Redesigning a minibinder for 3-oxoadipate CoA-transferase

The surface our binder covers is a patch of loops and helices on the alpha subunit of 3-oxoadipate CoA-transferase from Pseudomonadota. It mixes greasy phenylalanine, leucine and methionine side chains with asparagines, arginines and exposed backbone.

Here is the target: MKQRKANSVAEAVTGIKNGDVVLIGGFGRGGVPENLIEAVCERKLRDLTIVSNNAGTGHTGIARLLEEGCVRKMMCSFPLAAESIVFQELFARDAVELEVVPQGTLAERIRAGGAGLGGFLTPTGVGTDIAAGKQVLTVAGRDYLLETALRADAALIKAHRVDAVGNLTYRMAARNFNPIMAMAADHVVVEAHEEVPIGGLDPECIITPGIYVDRYCICPKP

And here is the starting binder, 88 residues long: DLEFELYKEPQSVMEQFENEAVDVIDSFDEFDEELFEELDELFEEKVEEFLDNLDEDIINEIDGAKEIAKSMLDIWYKGLKSFLYSLR

Backbone model:
């Protein structure tokens, strides 16, 4: 009898392991699973590869993971934003690896990974430093980069509502990377604002079917 | 290195845009045409403000610095918009 519900955030993240590739949802400050990230920090893990939209800001969330020494590599779209101080300090002294992935490409690589695709062609990044080391293909007289699908060992997801079988809904900007990341990882951990009874979610409004969700915890909105 | 700074500064613009975009998106109930029109306007405003305030050292040292920065931002926004369309 396997139970998806964790009775604490700490219990929810026990399946994350050293060396994991971990997808972390979010878009700007929206839809970030801050409580799950904090609990992962408390695990004192090492050698994580973090895949996210940005490299964190301030000293919380992803920035705290970096600051605590948990992260070997960042894969993200905007690592050098001015407020990403922790990441940039670590990067300057070679304490963390970086792979920059343009945001639309990052999303599409994750979606492709969740769909079981091998990759896709995109004009994004042709003729820039992003193209370094990637295959360039000419199709119908135009150059494209070959981008490969991206899957991960785990995903940390922020949802709006969850039911006991793991079905998820999201609210507007918080939907962001969370749904595609939930499909692209082997172990999916969710923090949700609210739990509802089975049958309490409109089946036509469920964005993430419960089959994708391994663990969830309830973190009411502050 | 001024070339590095030119690549770095547009990332701050995108991060700032995204944080403000969260508020715009959350004021809507759907990812509809009006929402995307407002996102376009917000983006254009952020780009214009950025280009008007681009460091003179970068402008003086790098030919076409504003055009390079704008091109990077436009490419990134096009990718972001495509992603947001997929959420409809």
């Amino acid at each position: 009898m396997k139970q998806r519900k964790a009775n604490s955030v700490a219990e929810a993240v026990t399946g994350i392991k050293n060396g994991d590739v971990v997808l972390i949802g979010g878009f700007g400050r929206g839809g970030v699973p801050e409580n799950l990230i904090e609990a992962v920090c408390e695990r004192k893990l090492r050698d994580l590869t973090i895949v996210s939209n940005n490299a964190g800001t301030g000293h919380t969330g992803i920035a705290r993971l970096l600051e605590e020494g948990c992260v070997r590599k960042m894969m993200c779209s905007f690592p050098l934003a001015a407020e990403s101080i922790v990441f940039q300090e670590l990067f300057a002294r070679d304490a963390v690896e970086l792979e920059v992935v343009p945001q639309g490409t990052l999303a599409e690589r994750i979606r492709a990974g969740g769909a079981g695709l091998g990759g896709f062609l995109t004009p994004t990044g042709v003729g820039t430093d992003i193209a370094a080391g990637k295959q360039v293909l000419t199709v119908a007289g135009r150059d494209y980069l070959l981008e490969t699908a991206l899957r991960a060992d785990a995903a940390l997801i922020k949802a709006h509502r969850v039911d006991a079988v793991g079905n998820l809904t999201y609210r507007m900007a918080a939907r962001n990377f969370n749904p595609i990341m939930a499909m692209a990882a082997d172990h999916v951990v969710v923090e949700a604002h609210e739990e509802v009874p089975i049958g309490g979610l409109d089946p036509e409004c469920i964005i993430t079917p419960g089959i994708y969700v391994d663990r969830y915890c309830i973190c009411p909105k502050p | 290195d001024l070339e590095f700074e030119l690549y770095k500064e547009p990332q701050s613009v995108m991060e700032q845009f995204e944080n403000e975009a969260v508020d715009v998106i959350d004021s809507f109930d759907e990812f509809d045409e009006e929402l995307f029109e407002e996102l376009d306007e917000l983006f254009e405003e952020k780009v214009e403000e950025f280009l008007d305030n681009l460091d003179e050292d970068i402008i003086n040292e790098i030919d076409g610095a504003k055009e390079i920065a704008k091109s990077m931002l436009d490419i990134w926004y096009k990718g972001l918009k495509s992603f947001l369309y997929s959420l409809r």

The binder's first helix runs across the target's Leu80, Phe78 and Phe27. The loop after it reaches target Arg171 and Met172, and the fourth helix lies against target Gln103, Ala107 and Asn176.

All the structures and outcomes we discuss come from computation, with no assay behind them. In each round we mutate the best design so far, which we call the reference, and compare the result with it.

1. We begin with asparagine 19 to glutamine and valine 22 to alanine. The pair is predicted to bind more weakly. Gln19 keeps a hydrogen bond to the backbone of target Arg29 and also bonds to its side chain. But where Val22 rests against target Phe27, Gly30 and Ala173, alanine reaches only Phe27. Lost packing may outweigh the new bond, though we cannot separate the mutations.

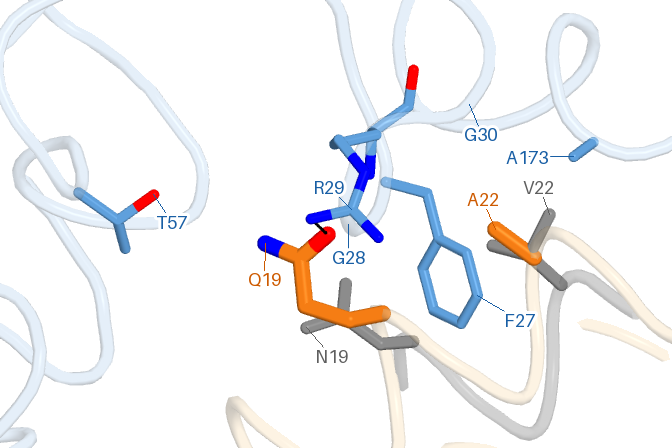
Asparagine 19 to glutamine and valine 22 to alanine near target Phe27, Arg29 and Ala173, with old side chains gray, new ones orange and target residues blue. Only one of the repeated predictions is pictured each time, with dashes for its possible hydrogen bonds; a bond that most other predictions lack is treated as absent in the text.

2. Next comes leucine 87 to tyrosine. This design is predicted to bind more tightly and becomes the reference. The leucine lies against target Arg175 and bonds to it through its own backbone. Tyrosine spreads over both Arg175 and Asn176 and hydrogen bonds to the Asn176 backbone instead. A broad ring with a polar tip seems well suited to this polar stretch.

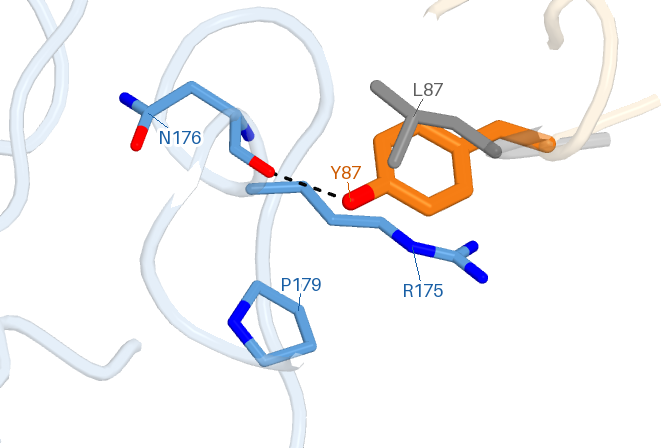
Leucine 87 to tyrosine, beside target Arg175, Asn176 and Pro179.

3. Now take methionine 14 to phenylalanine with glutamine 16 to lysine. Predicted binding is about the same, so the reference stays. Either side chain at 14 meets target Phe78, and neither at 16 has a lasting partner. Elsewhere, some packing against target Phe27 and Phe78 drops away.

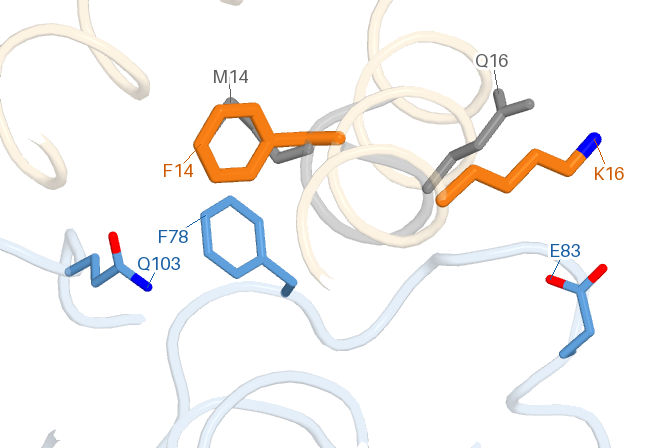
Methionine 14 to phenylalanine and glutamine 16 to lysine, with target Phe78, Glu83 and Gln103.

4. In the binder's loop, we change phenylalanine 31 to leucine. The prediction is weaker binding. Leucine still touches target Met172, but binder Ala21 loses target Phe27 and binder Leu80 loses target Gln103, even as Glu15 gains a bond to target Asn54. Aromatic rings pair well with methionine sulfur, so the phenylalanine may help seat the binder.

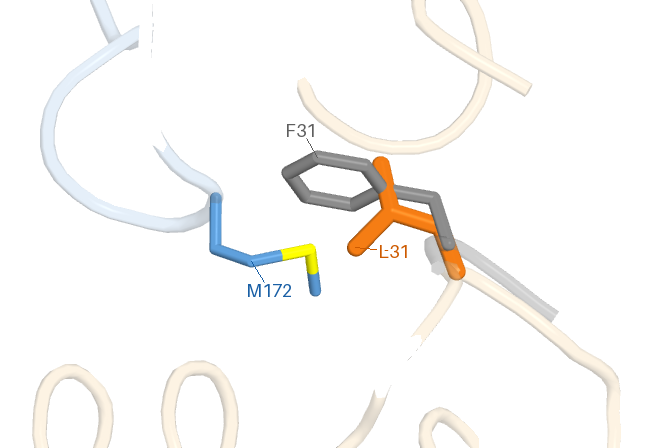
Phenylalanine 31 to leucine, next to target Met172.

5. This round tests glutamine 16 to lysine alone. It leaves predicted binding essentially unchanged. Neither side chain holds on to the target from this spot on the first helix, which probably explains why the added charge matters so little.

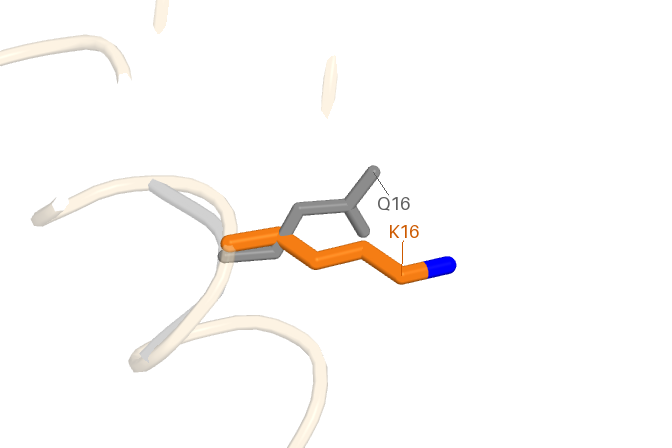
Glutamine 16 to lysine, with no target residue near enough to draw.

6. We pair phenylalanine 31 to valine with tyrosine 87 to aspartate. The result is predicted to bind far more weakly. Valine only grazes target Met172, and the short aspartate gives up the tyrosine's hold on target Arg175 and Asn176. Packing along the first helix thins too. Both missing rings plausibly contribute, in shares we cannot assign.

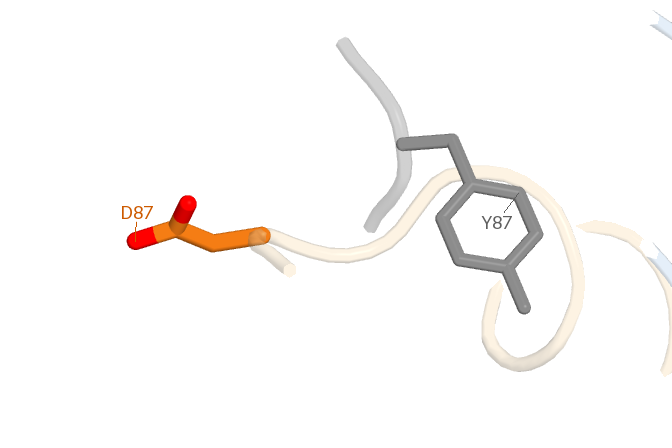
Tyrosine 87 to aspartate, with the old binder overlaid on the new pose and no target residue close enough to show.

7. On the first helix, we take glutamine 11 to asparagine. The design is predicted to bind about as tightly as the reference, which we keep. The shorter amide still sits against target Phe78 and Leu80, still bonds to that leucine's backbone, and also meets Ala81. Apparently either length serves.

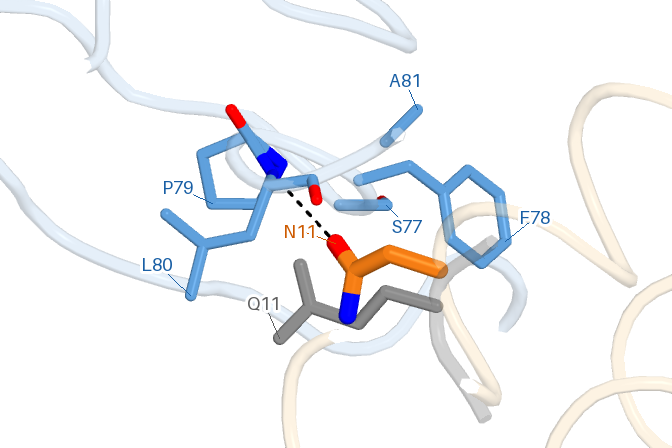
Glutamine 11 to asparagine, along the target loop from Ser77 to Ala81.

8. What about aspartate 29 to asparagine? Predicted binding holds level, and the reference stands. Removing the charge from this loop residue breaks its salt bridge with target Arg171, leaving only a glancing touch there and at Met172. The bridge may be worth little, as is common when water competes for the charges.

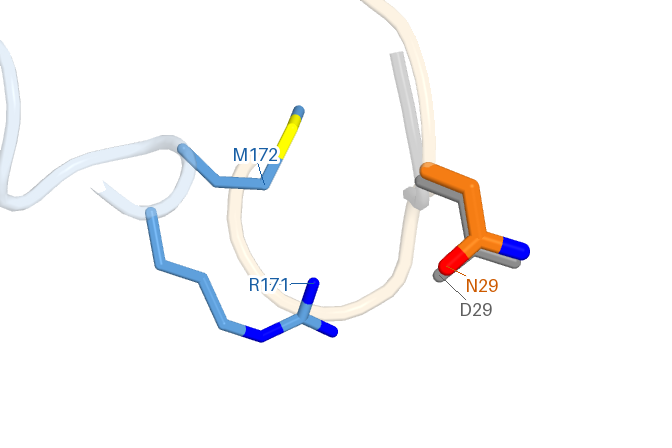
Aspartate 29 to asparagine, near target Arg171 and Met172.

9. On the fourth helix, we change isoleucine 75 to glutamate. The binder is now predicted to bind more tightly, and we carry the mutation forward. Both side chains merely brush target Thr124, and the only other change is that binder Glu18 slips off target Phe78. The contacts do not explain this gain.

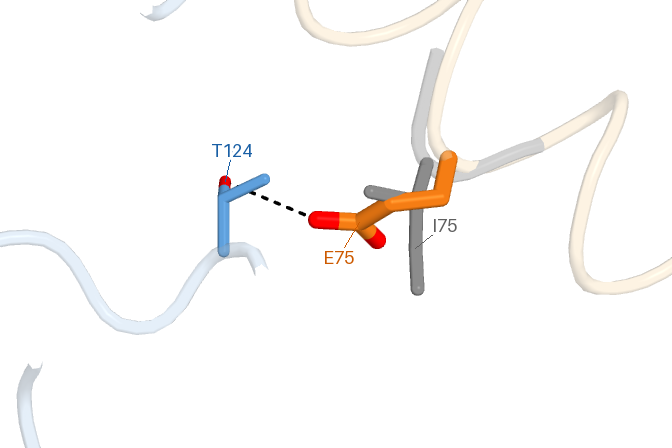
Isoleucine 75 to glutamate, with target Thr124.

10. Here we combine aspartate 29 to proline and phenylalanine 83 to tyrosine. Together they are predicted to weaken binding. Proline loses the salt bridge to target Arg171. Tyrosine keeps the ring's contacts with target Ala107, Asn176, Phe177 and Ile180, adding Arg111 and a bond to the Asn176 backbone. Since round 8 sheds the bridge harmlessly, we might suspect a loop constrained by proline or a hydroxyl that is costly to bury, but neither is tested alone.

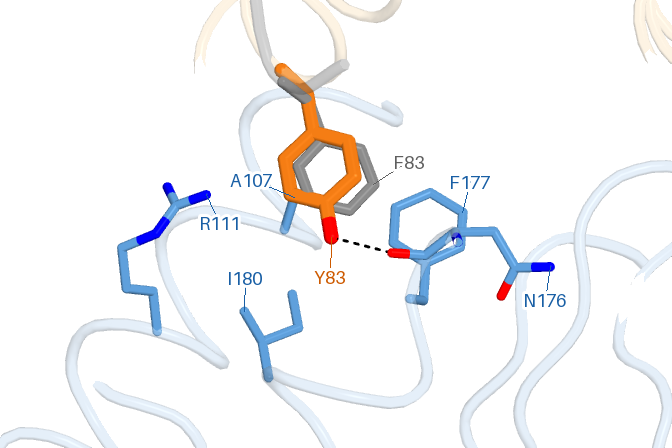
Phenylalanine 83 to tyrosine, among target Ala107, Arg111, Asn176, Phe177 and Ile180.

11. Glutamine 11 to asparagine returns, alongside glutamate 15 to methionine. Tighter binding is predicted, and both enter the reference. Position 11 keeps its contacts. Methionine trades the glutamate's hydrogen bond to target Asn54 for packing across Asn54, Thr57 and Glu83, while retaining Ala81. Binder Ser12 and Gln16 also gain bonds to target Glu83. Given round 7, methionine is the likelier cause, perhaps because it covers more surface and removes a negative charge near Glu83.

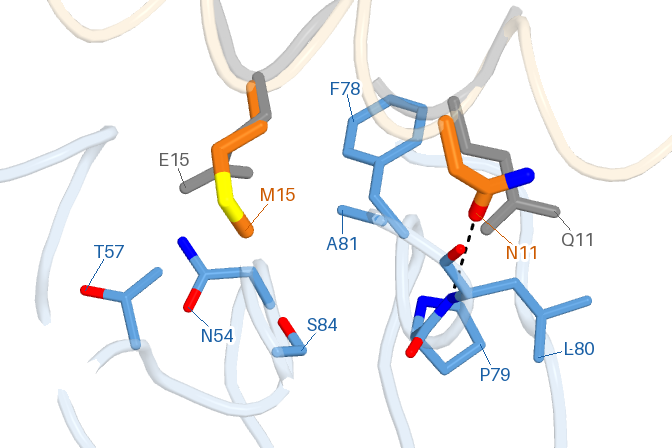
Glutamine 11 to asparagine and glutamate 15 to methionine, with target Asn54, Thr57, Phe78, Leu80 and Ala81.

12. We try proline 10 to leucine with methionine 14 to phenylalanine. This version is predicted to bind more tightly and takes over as the reference. Position 10 has no stable target contact either way, and 14 stays against target Phe78. Binder Met15 gains Phe78 and leaves Thr57, while hydrogen bonds to target Gln88 and Glu83 disappear. Phe14 brings no gain in round 3, so replacing a proline may steady the first helix, although the ring could also fit better beside the new Met15.

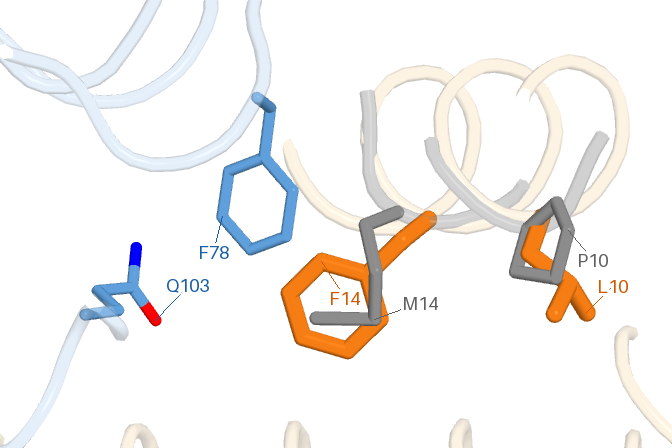
Proline 10 to leucine and methionine 14 to phenylalanine, with target Phe78 and Gln103.

13. Near the start of the binder, we change phenylalanine 4 to methionine. The prediction hardly moves, and Phe4 stays. The ring leans on the target's Leu80, whereas methionine only skims it, and binder Lys8 regains its bond to target Gln88. This outlying packing seems to be dispensable.

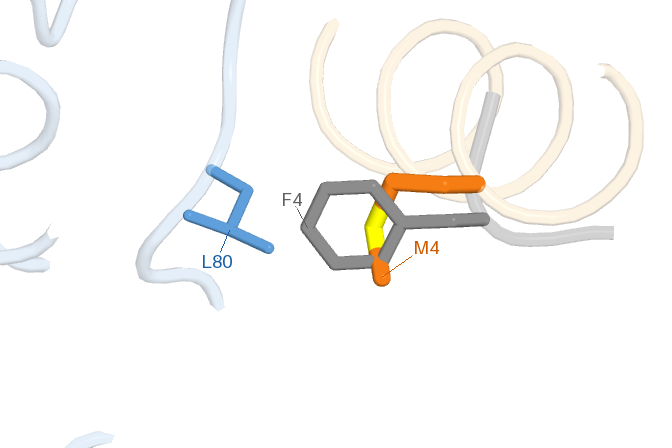
Phenylalanine 4 to methionine, beside the target's Leu80.

14. Now consider glutamate 18 to glutamine with tryptophan 76 to aspartate. Binding is predicted to be much the same, so neither is kept. Glutamine preserves the packing against target Phe27 and the hydrogen bonds to Asn53 and Gln103, suggesting that these need no charge. Aspartate, though far smaller than tryptophan, still contacts target Phe78, and the bond from binder Lys8 to target Gln88 reappears.

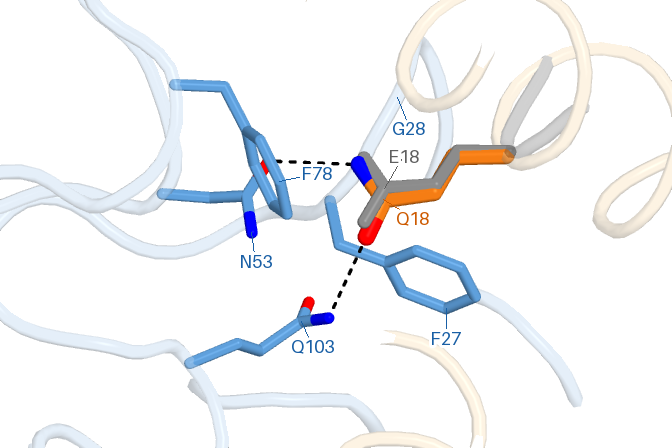
Glutamate 18 to glutamine, among target Phe27, Asn53, Phe78 and Gln103.

15. We apply glutamine 16 to lysine to the current reference. There is no real change in predicted binding. Glutamine by now makes only faint contact with target Glu83, and lysine forms no lasting pair with it despite the opposite charge. We keep the glutamine.

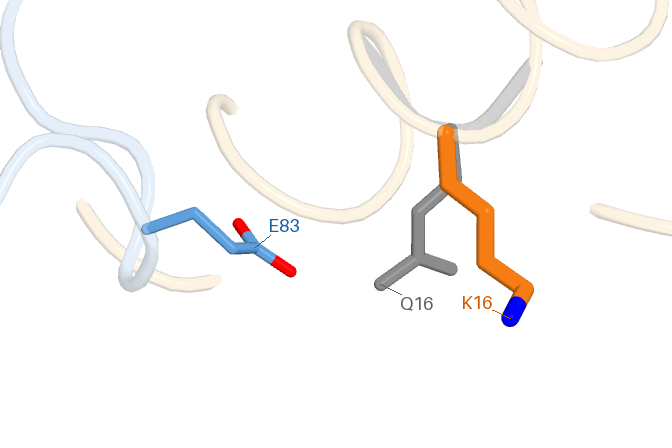
Glutamine 16 to lysine, with target Glu83.

16. Further along the first helix, we take alanine 21 to valine. The mutant is predicted to bind more weakly. Alanine scarcely reaches target Phe27 and valine settles against it, so added contact alone cannot account for the result. Valine's branched side chain is less comfortable in a helix and might crowd this spot.

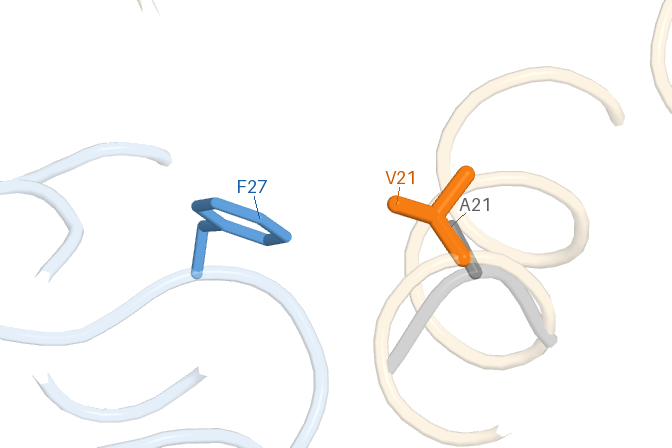
Alanine 21 to valine, next to target Phe27.

17. On the fourth helix, we change phenylalanine 83 to arginine. It is predicted to bind about equally well, and the reference stays. Arginine keeps target Ala107 but leaves Phe177 and Ile180, and it hydrogen bonds to Gln103 and Asn176. Nearby, binder Leu80 loses Gln103, and Tyr87 shifts its bond from the backbone of Asn176 to the side chain. Polar contacts may make up for the lost packing.

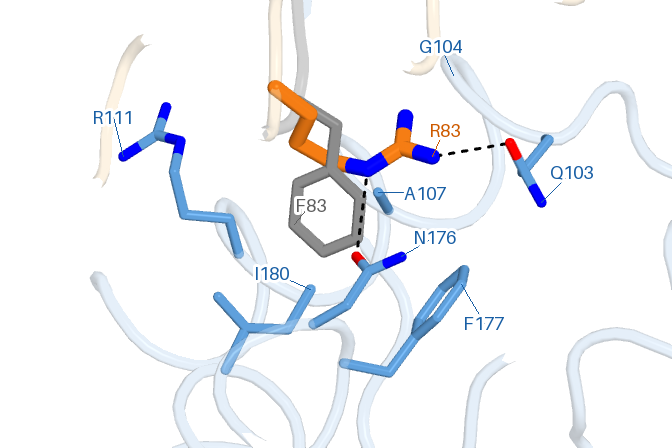
Phenylalanine 83 to arginine, among target Gln103, Ala107, Asn176, Phe177 and Ile180.

The best design overall is the one from round 12, carrying Leu10, Asn11, Phe14, Met15, Glu75 and Tyr87. It is predicted to bind far more tightly than the starting binder, and its interface is modelled with confidence.

Here is its sequence: DLEFELYKELNSVFMQFENEAVDVIDSFDEFDEELFEELDELFEEKVEEFLDNLDEDIINEIDGAKEIAKSMLDEWYKGLKSFLYSYR

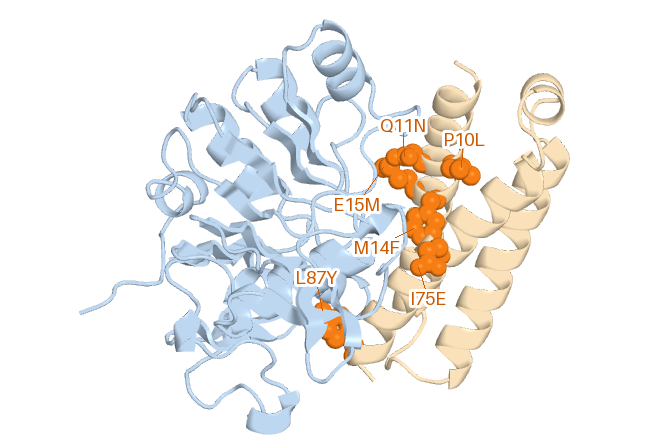
The whole final complex, with the target pale blue, the binder pale orange and side chains that differ from the start as orange spheres.

So what does this target want? Along the binder's first helix, the predictions favor an amide at 11 for the backbone of target Leu80, methionine or phenylalanine at 14 against target Phe78, and probably methionine over glutamate at 15. They accept glutamate or glutamine at 18 for target Asn53 and Gln103. Beside target Phe27 they favor a small alanine at 21 and, judging from a paired change, valine at 22.

Beyond that helix, they favor phenylalanine at 31 against target Met172 and tyrosine at 87 across target Arg175 and Asn176. Position 83 accepts either phenylalanine's packing or arginine's hydrogen bonds. Glutamate at 75, and possibly leucine in place of proline at 10, help with little or no direct contact, while the substitutions tried at 4 and 16 make little difference.

The predictions argue against losing the rings at 31 and 87, putting valine at 21, pairing Gln19 with Ala22, and pairing Pro29 with Tyr83. On this surface, an extra contact does not by itself mean tighter predicted binding.